The target is calmodulin: MADSLTEEQIAEFKEAFSLFDRDGDGTITTKELGTVMRSLGQNPTEAELLDMIHEVDADGNGTIDFPEFLTMMARKMKDTDSAEEIKEAFKVFDKDGNGFISAAELRHIMTNLGEKLTDEEVDEMIREADVDGDGQINYDEFVDMMMAK

The starting minibinder is: SSEEAVQELLAIYWFAKRQRRKIRNEEEVREVLRRLERMRENAEADIARRLLTRVVERLNRLKESGDFSVESVKRALKRLLSVITIIFIVAR

Backbone model:
Amino acid sequence: MADSLTEEQIAEFKEAFSLFDRDGDGTITTKELGTVMRSLGQNPTEAELLDMIHEVDADGNGTIDFPEFLTMMARKMKDTDSAEEIKEAFKVFDKDGNGFISAAELRHIMTNLGEKLTDEEVDEMIREADVDGDGQINYDEFVDMMMAK
Amino acid sequence: SSEEAVQELLAIYWFAKRQRRKIRNEEEVREVLRRLERMRENAEADIARRLLTRVVERLNRLKESGDFSVESVKRALKRLLSVITIIFIVAR
Repeated sequence: MADSLTEEQIAEFKEAFSLFDRDGDGTITTKELGTVMRSLGQNPTEAELLDMIHEVDADGNGTIDFPEFLTMMARKMKDTDSAEEIKEAFKVFDKDGNGFISAAELRHIMTNLGEKLTDEEVDEMIREADVDGDGQINYDEFVDMMMAK
Repeated sequence: SSEEAVQELLAIYWFAKRQRRKIRNEEEVREVLRRLERMRENAEADIARRLLTRVVERLNRLKESGDFSVESVKRALKRLLSVITIIFIVAR
């Protein structure tokens, strides 16, 4: 499972692990995991967090180390690609669950924290994505377009 | 808010993806670092700020070691894209 990872992939997972390990003590607690999940729009219960790590938490102490994190990730990453994960993240903005977001919302998402693409660049991408010109963007198609470039 | 954190991570993602394809010379490479620094200053979500801090630190280490190039920055941006994807996988 995790045995087939390249050194580059291991380094990527290590960097992600370090972001969750706020104390820098080499473990991720259920509290730290829950904090990150809630910040990304999930609402796990404490029982759900414990179940998530239970299969890899040999000590039963509510923490996971890096090897255990890799095992957990191997289970979560089955047949995953980055485009599908980005599309899934867009769902937080899709209040109706209909596969569309407004052009205004997409423009807001494309703003890069005070350092932005020019308004012309954003307008062009939105114009390409809004095929019907109705102000509604199919974000699956938008993500596929952006990933092809 | 949760929308804020996702929004900020997506903004970083699209910036990194576009810049990885676009940069061609040392001036553009230096501009990538300056823009990441500004994004770090403006980030409100904790996960986004910590992610940006780490990538800025990595790029500064490349500068100090003399390895600050189009290719090394493209590799750093590739890693940034992968880490954001992993963050979303964990939270799913």

All structures and binding effects described here are computed rather than measured, and could be mistaken.

What does changing the binder by N42S/R50F/V90S do to binding? Predicted binding becomes much weaker, so the starting sequence remains the working design. Originally, Val90 rests against target Phe20, Phe69 and Met73, while Asn42 and Arg50 hydrogen-bond to the target's backbone. A polar serine probably suits that oily pocket poorly, but the variant has no reliable structure and no single change can be blamed.

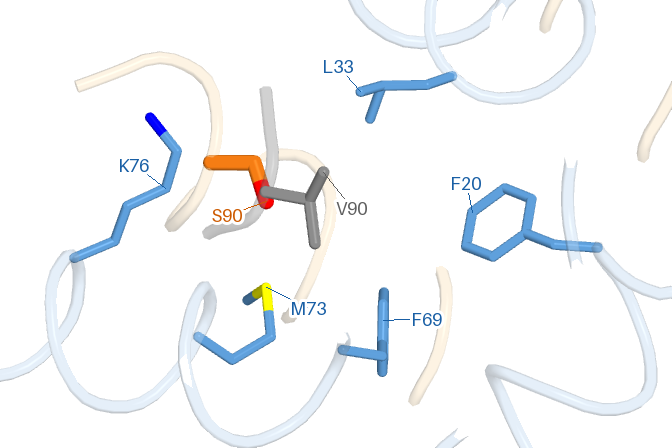
V90S near target Phe20, Phe69 and Met73, with the old side chain gray, the new one orange and target residues blue. Here and below, any dashes link polar atoms that lie close in one sampled model; the discussion ignores those that don't recur across predictions.

How does F88R compare with the working design? It falls short in predicted affinity and is dropped. Binder Phe88 lies against target Ile86 and Ala89, whereas arginine forms a salt bridge and a backbone hydrogen bond with target Glu85. These polar links apparently do not repay the lost hydrophobic contact.

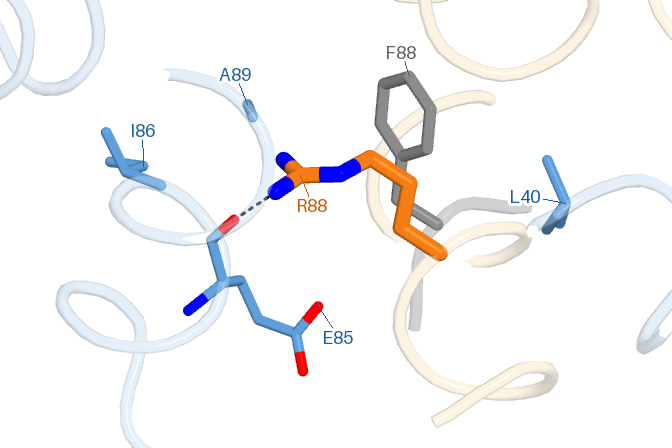
F88R beside target Glu85, Ile86 and Ala89.

Could V90D weaken the interaction? Yes, a large loss is predicted, and valine stays. No dependable bound structure emerges, but burying a carboxylate among target Phe20, Phe69 and Met73 should be costly, because it must shed water without finding a charged partner.

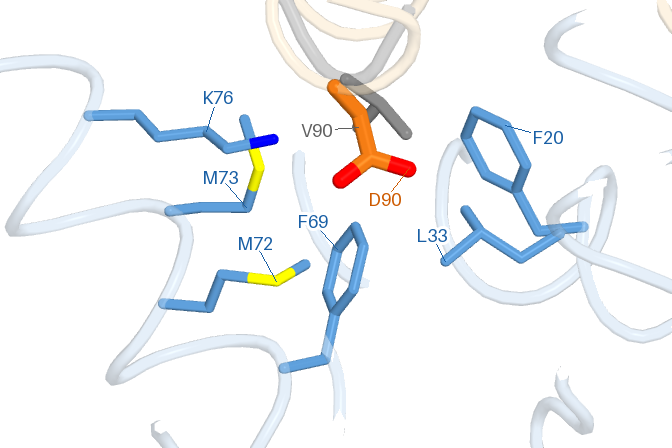
V90D among target Phe20, Phe69 and Met73.

What consequence does Q7L/L10V/N42F/R50Q have? Modelled binding weakens, and the variant is set aside. Leu7 cannot keep glutamine's hydrogen bond to target His108, and the shorter Val10 trades target Ile86 and Ile109 for Ala89 and Val92. Phe42 and Gln50 give up backbone hydrogen bonds to target Leu113 and Leu19, respectively. Any of these losses may contribute.

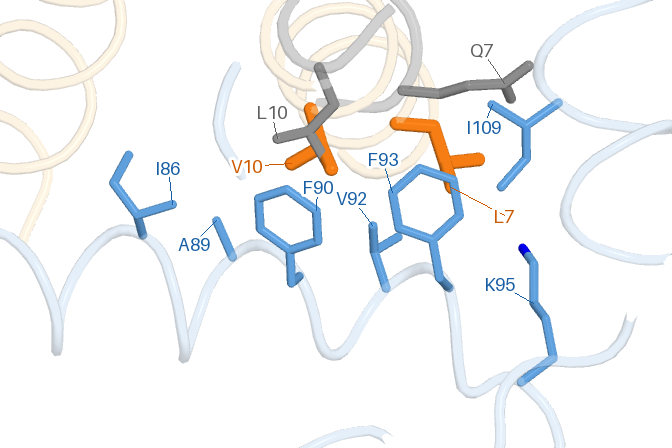
L10V and Q7L near target Phe90, Val92, Phe93 and Ile109.

How does I86V measure up? Its computed affinity is lower, so isoleucine stays. Valine, one carbon smaller, still meets target Phe13 and Ala16 but no longer reaches Glu12, suggesting that the extra length helps fill this site.

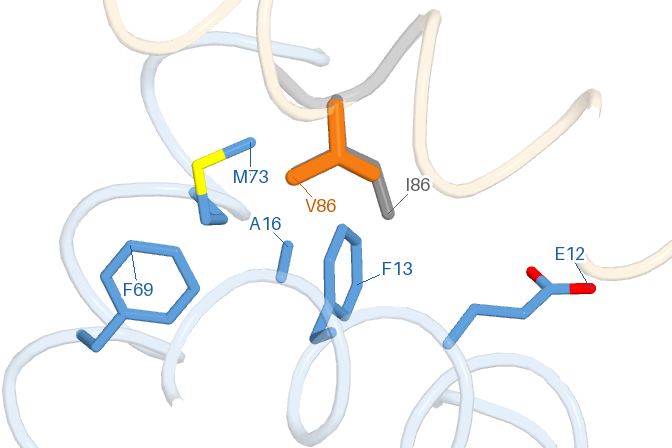
I86V beside target Glu12, Phe13 and Ala16.

Could E4R loosen the complex? That is unlikely: binding is predicted to strengthen, and this becomes the working design. Glu4 had no lasting target contact, while arginine lies against target Leu113. Binder Leu10 and Tyr13 also gain contact with target Met146. Replacing a negative charge with a positive one may additionally suit so acidic a target.

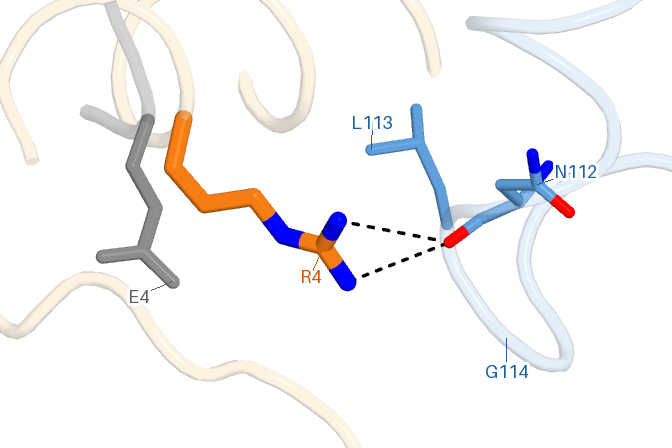
E4R near target Asn112, Leu113 and Gly114.

What happens with A11S/Q19E/R21I/L51K? Predicted binding becomes far weaker, and none of it is kept. The binder shifts, and Ser11 leaves target Lys116 and Leu117 to hydrogen-bond with the Ile109 backbone. Lys51 exchanges contact with target Leu19 for a salt bridge to Glu15. Binder positions 19 and 21 hardly engage before or after, so the lost nonpolar contacts seem the likelier cause.

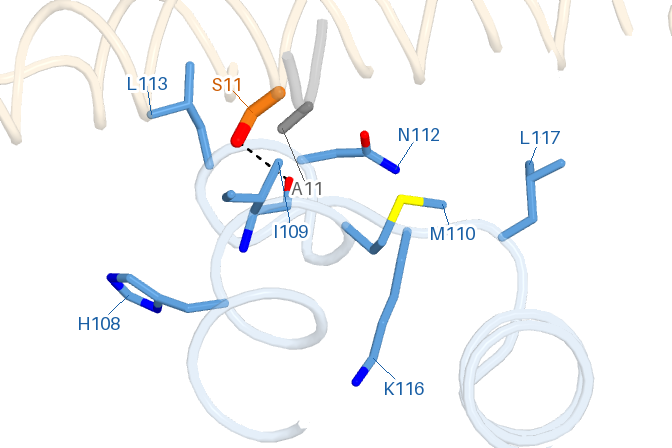
A11S near target Ile109, Asn112, Lys116 and Leu117.

Where does W14L/D67E/K78R/S82R stand against the working design? It falls short in modelled affinity and is discarded. Binder Trp14 spans target Leu117, Glu124, Met125, Met145 and Met146, while leucine reaches only Leu106 and Met125. The salt bridge to target Glu8 passes from binder position 78 to Arg82, and position 67 stays out of contact. Losing the broad indole ring is a plausible cause.

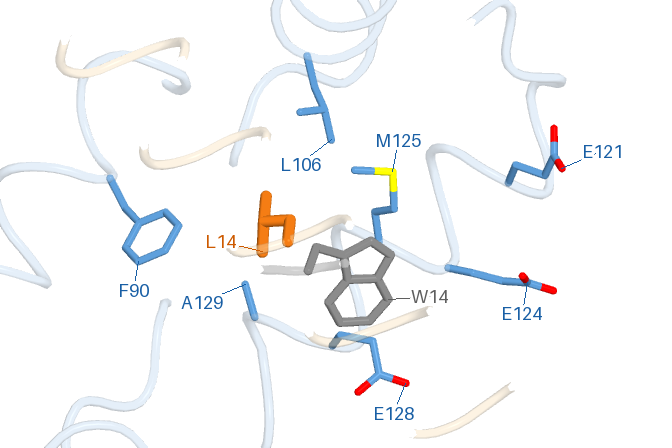
W14L among target Leu106, Glu124 and Met125.

Might T85E/I87Y/F88W weaken binding? Yes, the prediction is much worse, and the working design stands. Binder Ile87 sits against target Leu19 and Phe20, Phe88 meets target Ala89, and Thr85 only grazes target Ile86. The larger rings may crowd their sites, though there is no trustworthy structure to confirm it.

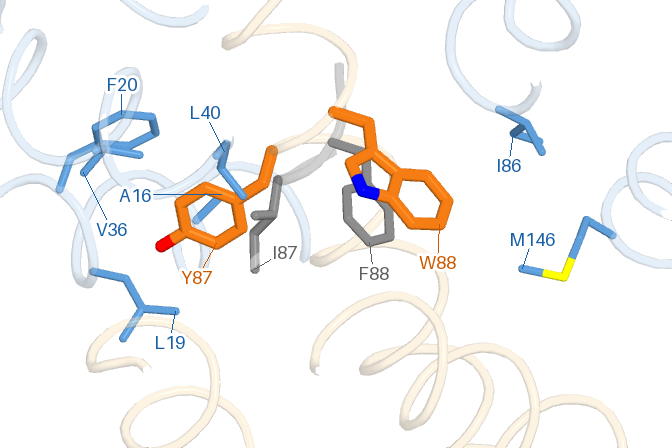
I87Y and F88W near target Leu19, Phe20, Leu40 and Ile86.

What effect does K17N/R79H/T85E have? Predicted binding becomes stronger, and all three changes are carried forward. Asn17 rests on target Met146, where lysine had bonded to the nearby backbone. His79 gives up a salt bridge to target Glu15 and lies against Ala11 and Glu12. Binder Glu85 gains a hydrogen bond to target Ser82. The credit cannot be divided, but the presence of T85E here points to the rings as the previous variant's problem.

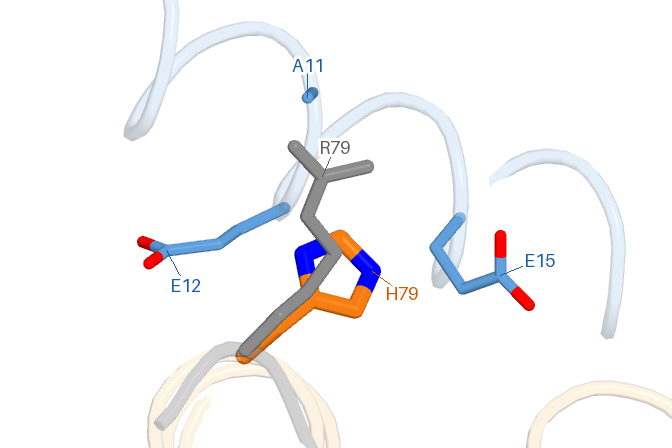
R79H beside target Ala11, Glu12 and Glu15.

How does V6M/L9A/R18K compare? It falls far short in computed affinity and is rejected. Met6 loses valine's contact with target Phe93, and Ala9 loses a light touch on target Leu40. Lys18 pairs with target Glu121 instead of Glu124 and Glu128. These modest differences do not readily explain so large a drop.

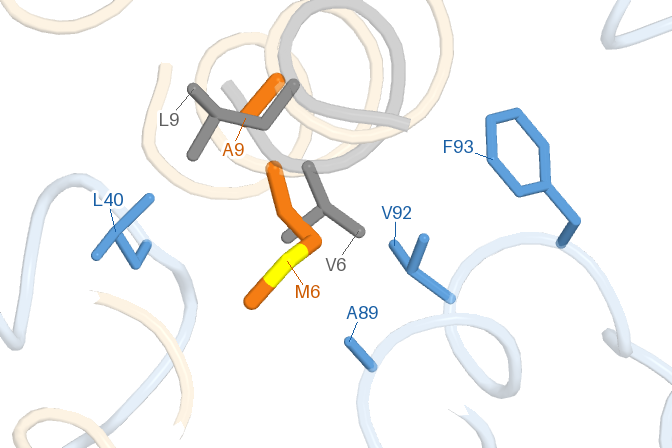
V6M and L9A near target Leu40, Ala89, Val92 and Phe93.

Could V6I/Q7A/A11M/M39Q weaken the interaction? Probably not: it is expected to strengthen it, and all four changes join the working design. Ile6 keeps all of valine's partners, including target Phe93. Ala7 loses a hydrogen bond to target Asn112 but meets Leu113, and Gln39 moves from target Leu113 to Lys116. Where alanine touched only target Met110, Met11 also reaches Leu113, Lys116 and Leu117, so its flexible chain may be filling spare hydrophobic space.

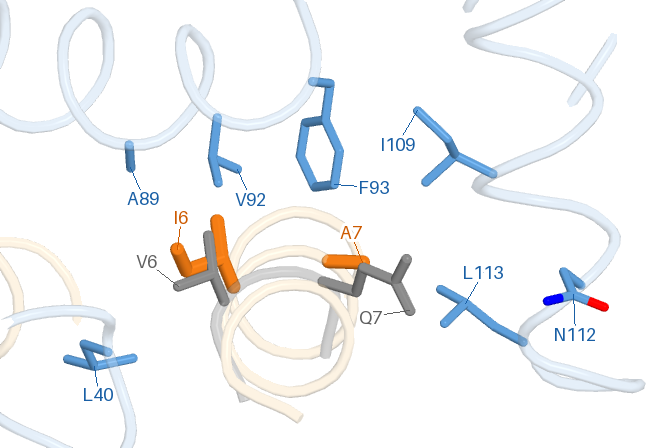
V6I and Q7A near target Leu40, Phe93 and Leu113.

What follows from L10E/R50K/R54Q/I86L? Modelled binding becomes much weaker, with no reliable structure, and the variant is dropped. Binder Leu10 had nestled against target Phe142 and Met146, a setting likely to resist a charge. The arginines had flanked target Leu19, with Arg54 also pairing with target Glu15, and binder Ile86 had fitted against target Phe13 and Ala16. Several sites may therefore suffer at once.

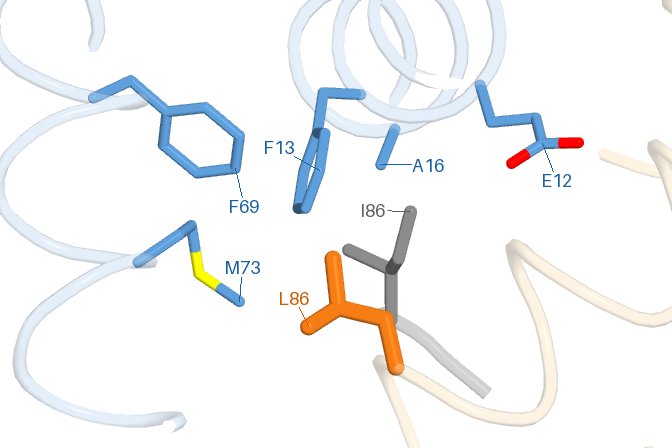
I86L laid onto the earlier design's pose, beside target Glu12, Phe13 and Ala16.

How does L51G fare against the working design? Its predicted affinity is far lower, so leucine stays. The complex cannot be placed with confidence. Glycine removes the side chain that met target Leu19, and its flexibility may also destabilize the binder's third helix.

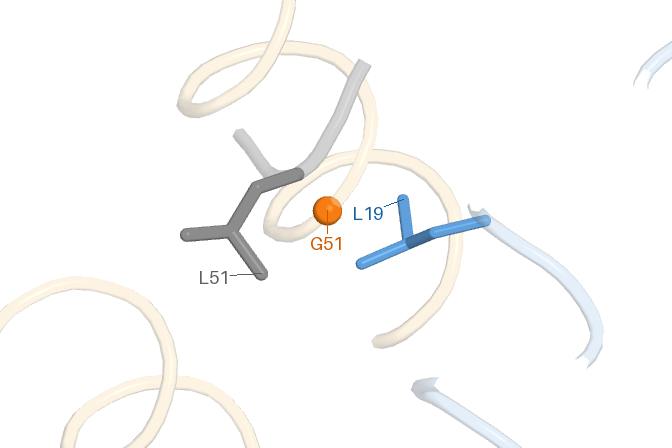
L51G laid onto the earlier design's pose, beside target Leu19.

Would Y13F/W14F/Q39M weaken binding? Yes, that is the prediction, and the changes are not kept. Phe13 loses target Met146, and Met39 swaps target Lys116 for Leu113 and Glu115. Phe14 finds target Phe90, Met110 and Phe142 but gives up most of tryptophan's partners, including Met125 and Met145. This again hints that position 14 prefers the larger ring.

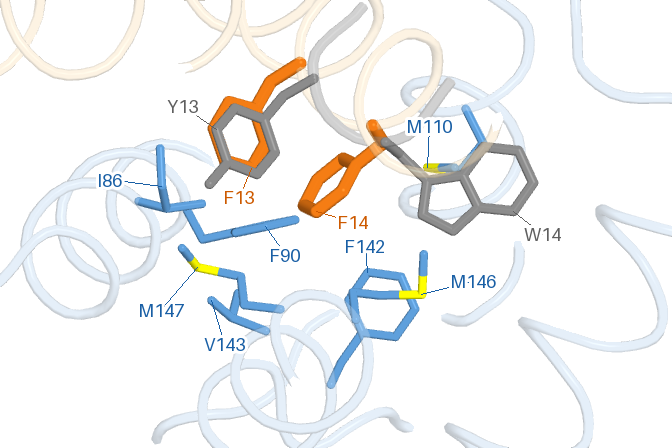
W14F and Y13F among target Phe90, Phe142, Met146 and Met147.

What does Q19N/A43D/E44W do? Computed binding becomes far weaker, and the working design is unchanged. Binder Gln19 only brushed target Glu121, as loop residues Ala43 and Glu44 did target Lys116. Such faint contacts do not explain the loss, and the variant gives no dependable structure.

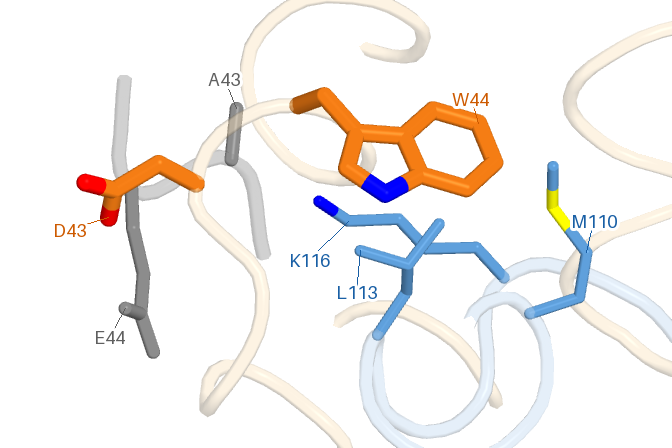
E44W and A43D laid onto the earlier design's pose, near target Leu113 and Lys116.

How does R18Q compare in affinity? It is predicted to match the working design closely, and arginine is retained. Salt bridges to target Glu121 and Glu124 give way to a hydrogen bond with Glu124, suggesting that a neutral polar contact is enough here.

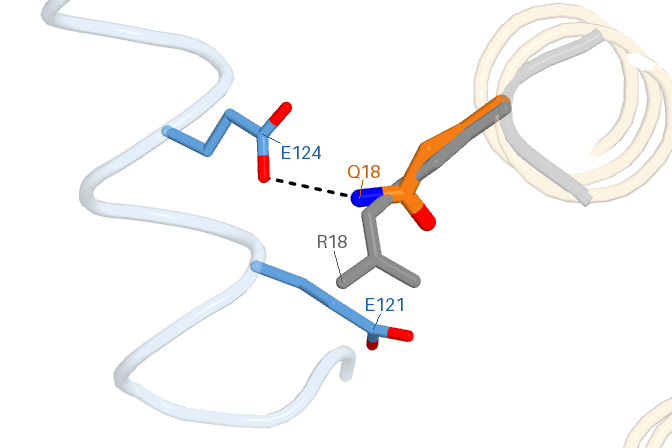
R18Q beside target Glu121 and Glu124.

The best design overall, predicted to bind far better than the start, carries E4R/V6I/Q7A/A11M/K17N/M39Q/R79H/T85E: SSERAIAELLMIYWFANRQRRKIRNEEEVREVLRRLERQRENAEADIARRLLTRVVERLNRLKESGDFSVESVKRALKHLLSVIEIIFIVAR

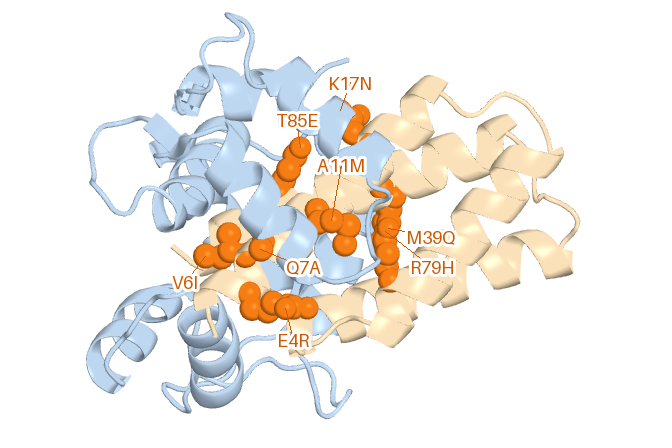
The final complex, with the target pale blue, the binder pale orange and side chains that differ from the start as orange spheres.

The predictions favor a binder that fits nonpolar side chains into both lobes of calmodulin. In the target's N-terminal lobe, Phe20, Phe69 and Met73 take binder Val90, Phe13 and Ala16 take binder Ile86, and Leu19 takes binder Leu51 and Ile87. Binder Phe88 covers target Ala89. Single changes support keeping Leu51, Ile86, Phe88 and Val90.

Against the C-terminal lobe, the favored binder has branched Ile6, hydrophobic Leu10, long Met11 and broad Trp14, although this evidence comes from combined changes. At the rim, arginine is preferred to glutamate at binder position 4, while position 18 accepts arginine or glutamine. The predictions argue against shrinking the hydrophobic anchors or making them polar or charged, even to gain a salt bridge, and more tentatively against bulkier rings at binder positions 87 and 88.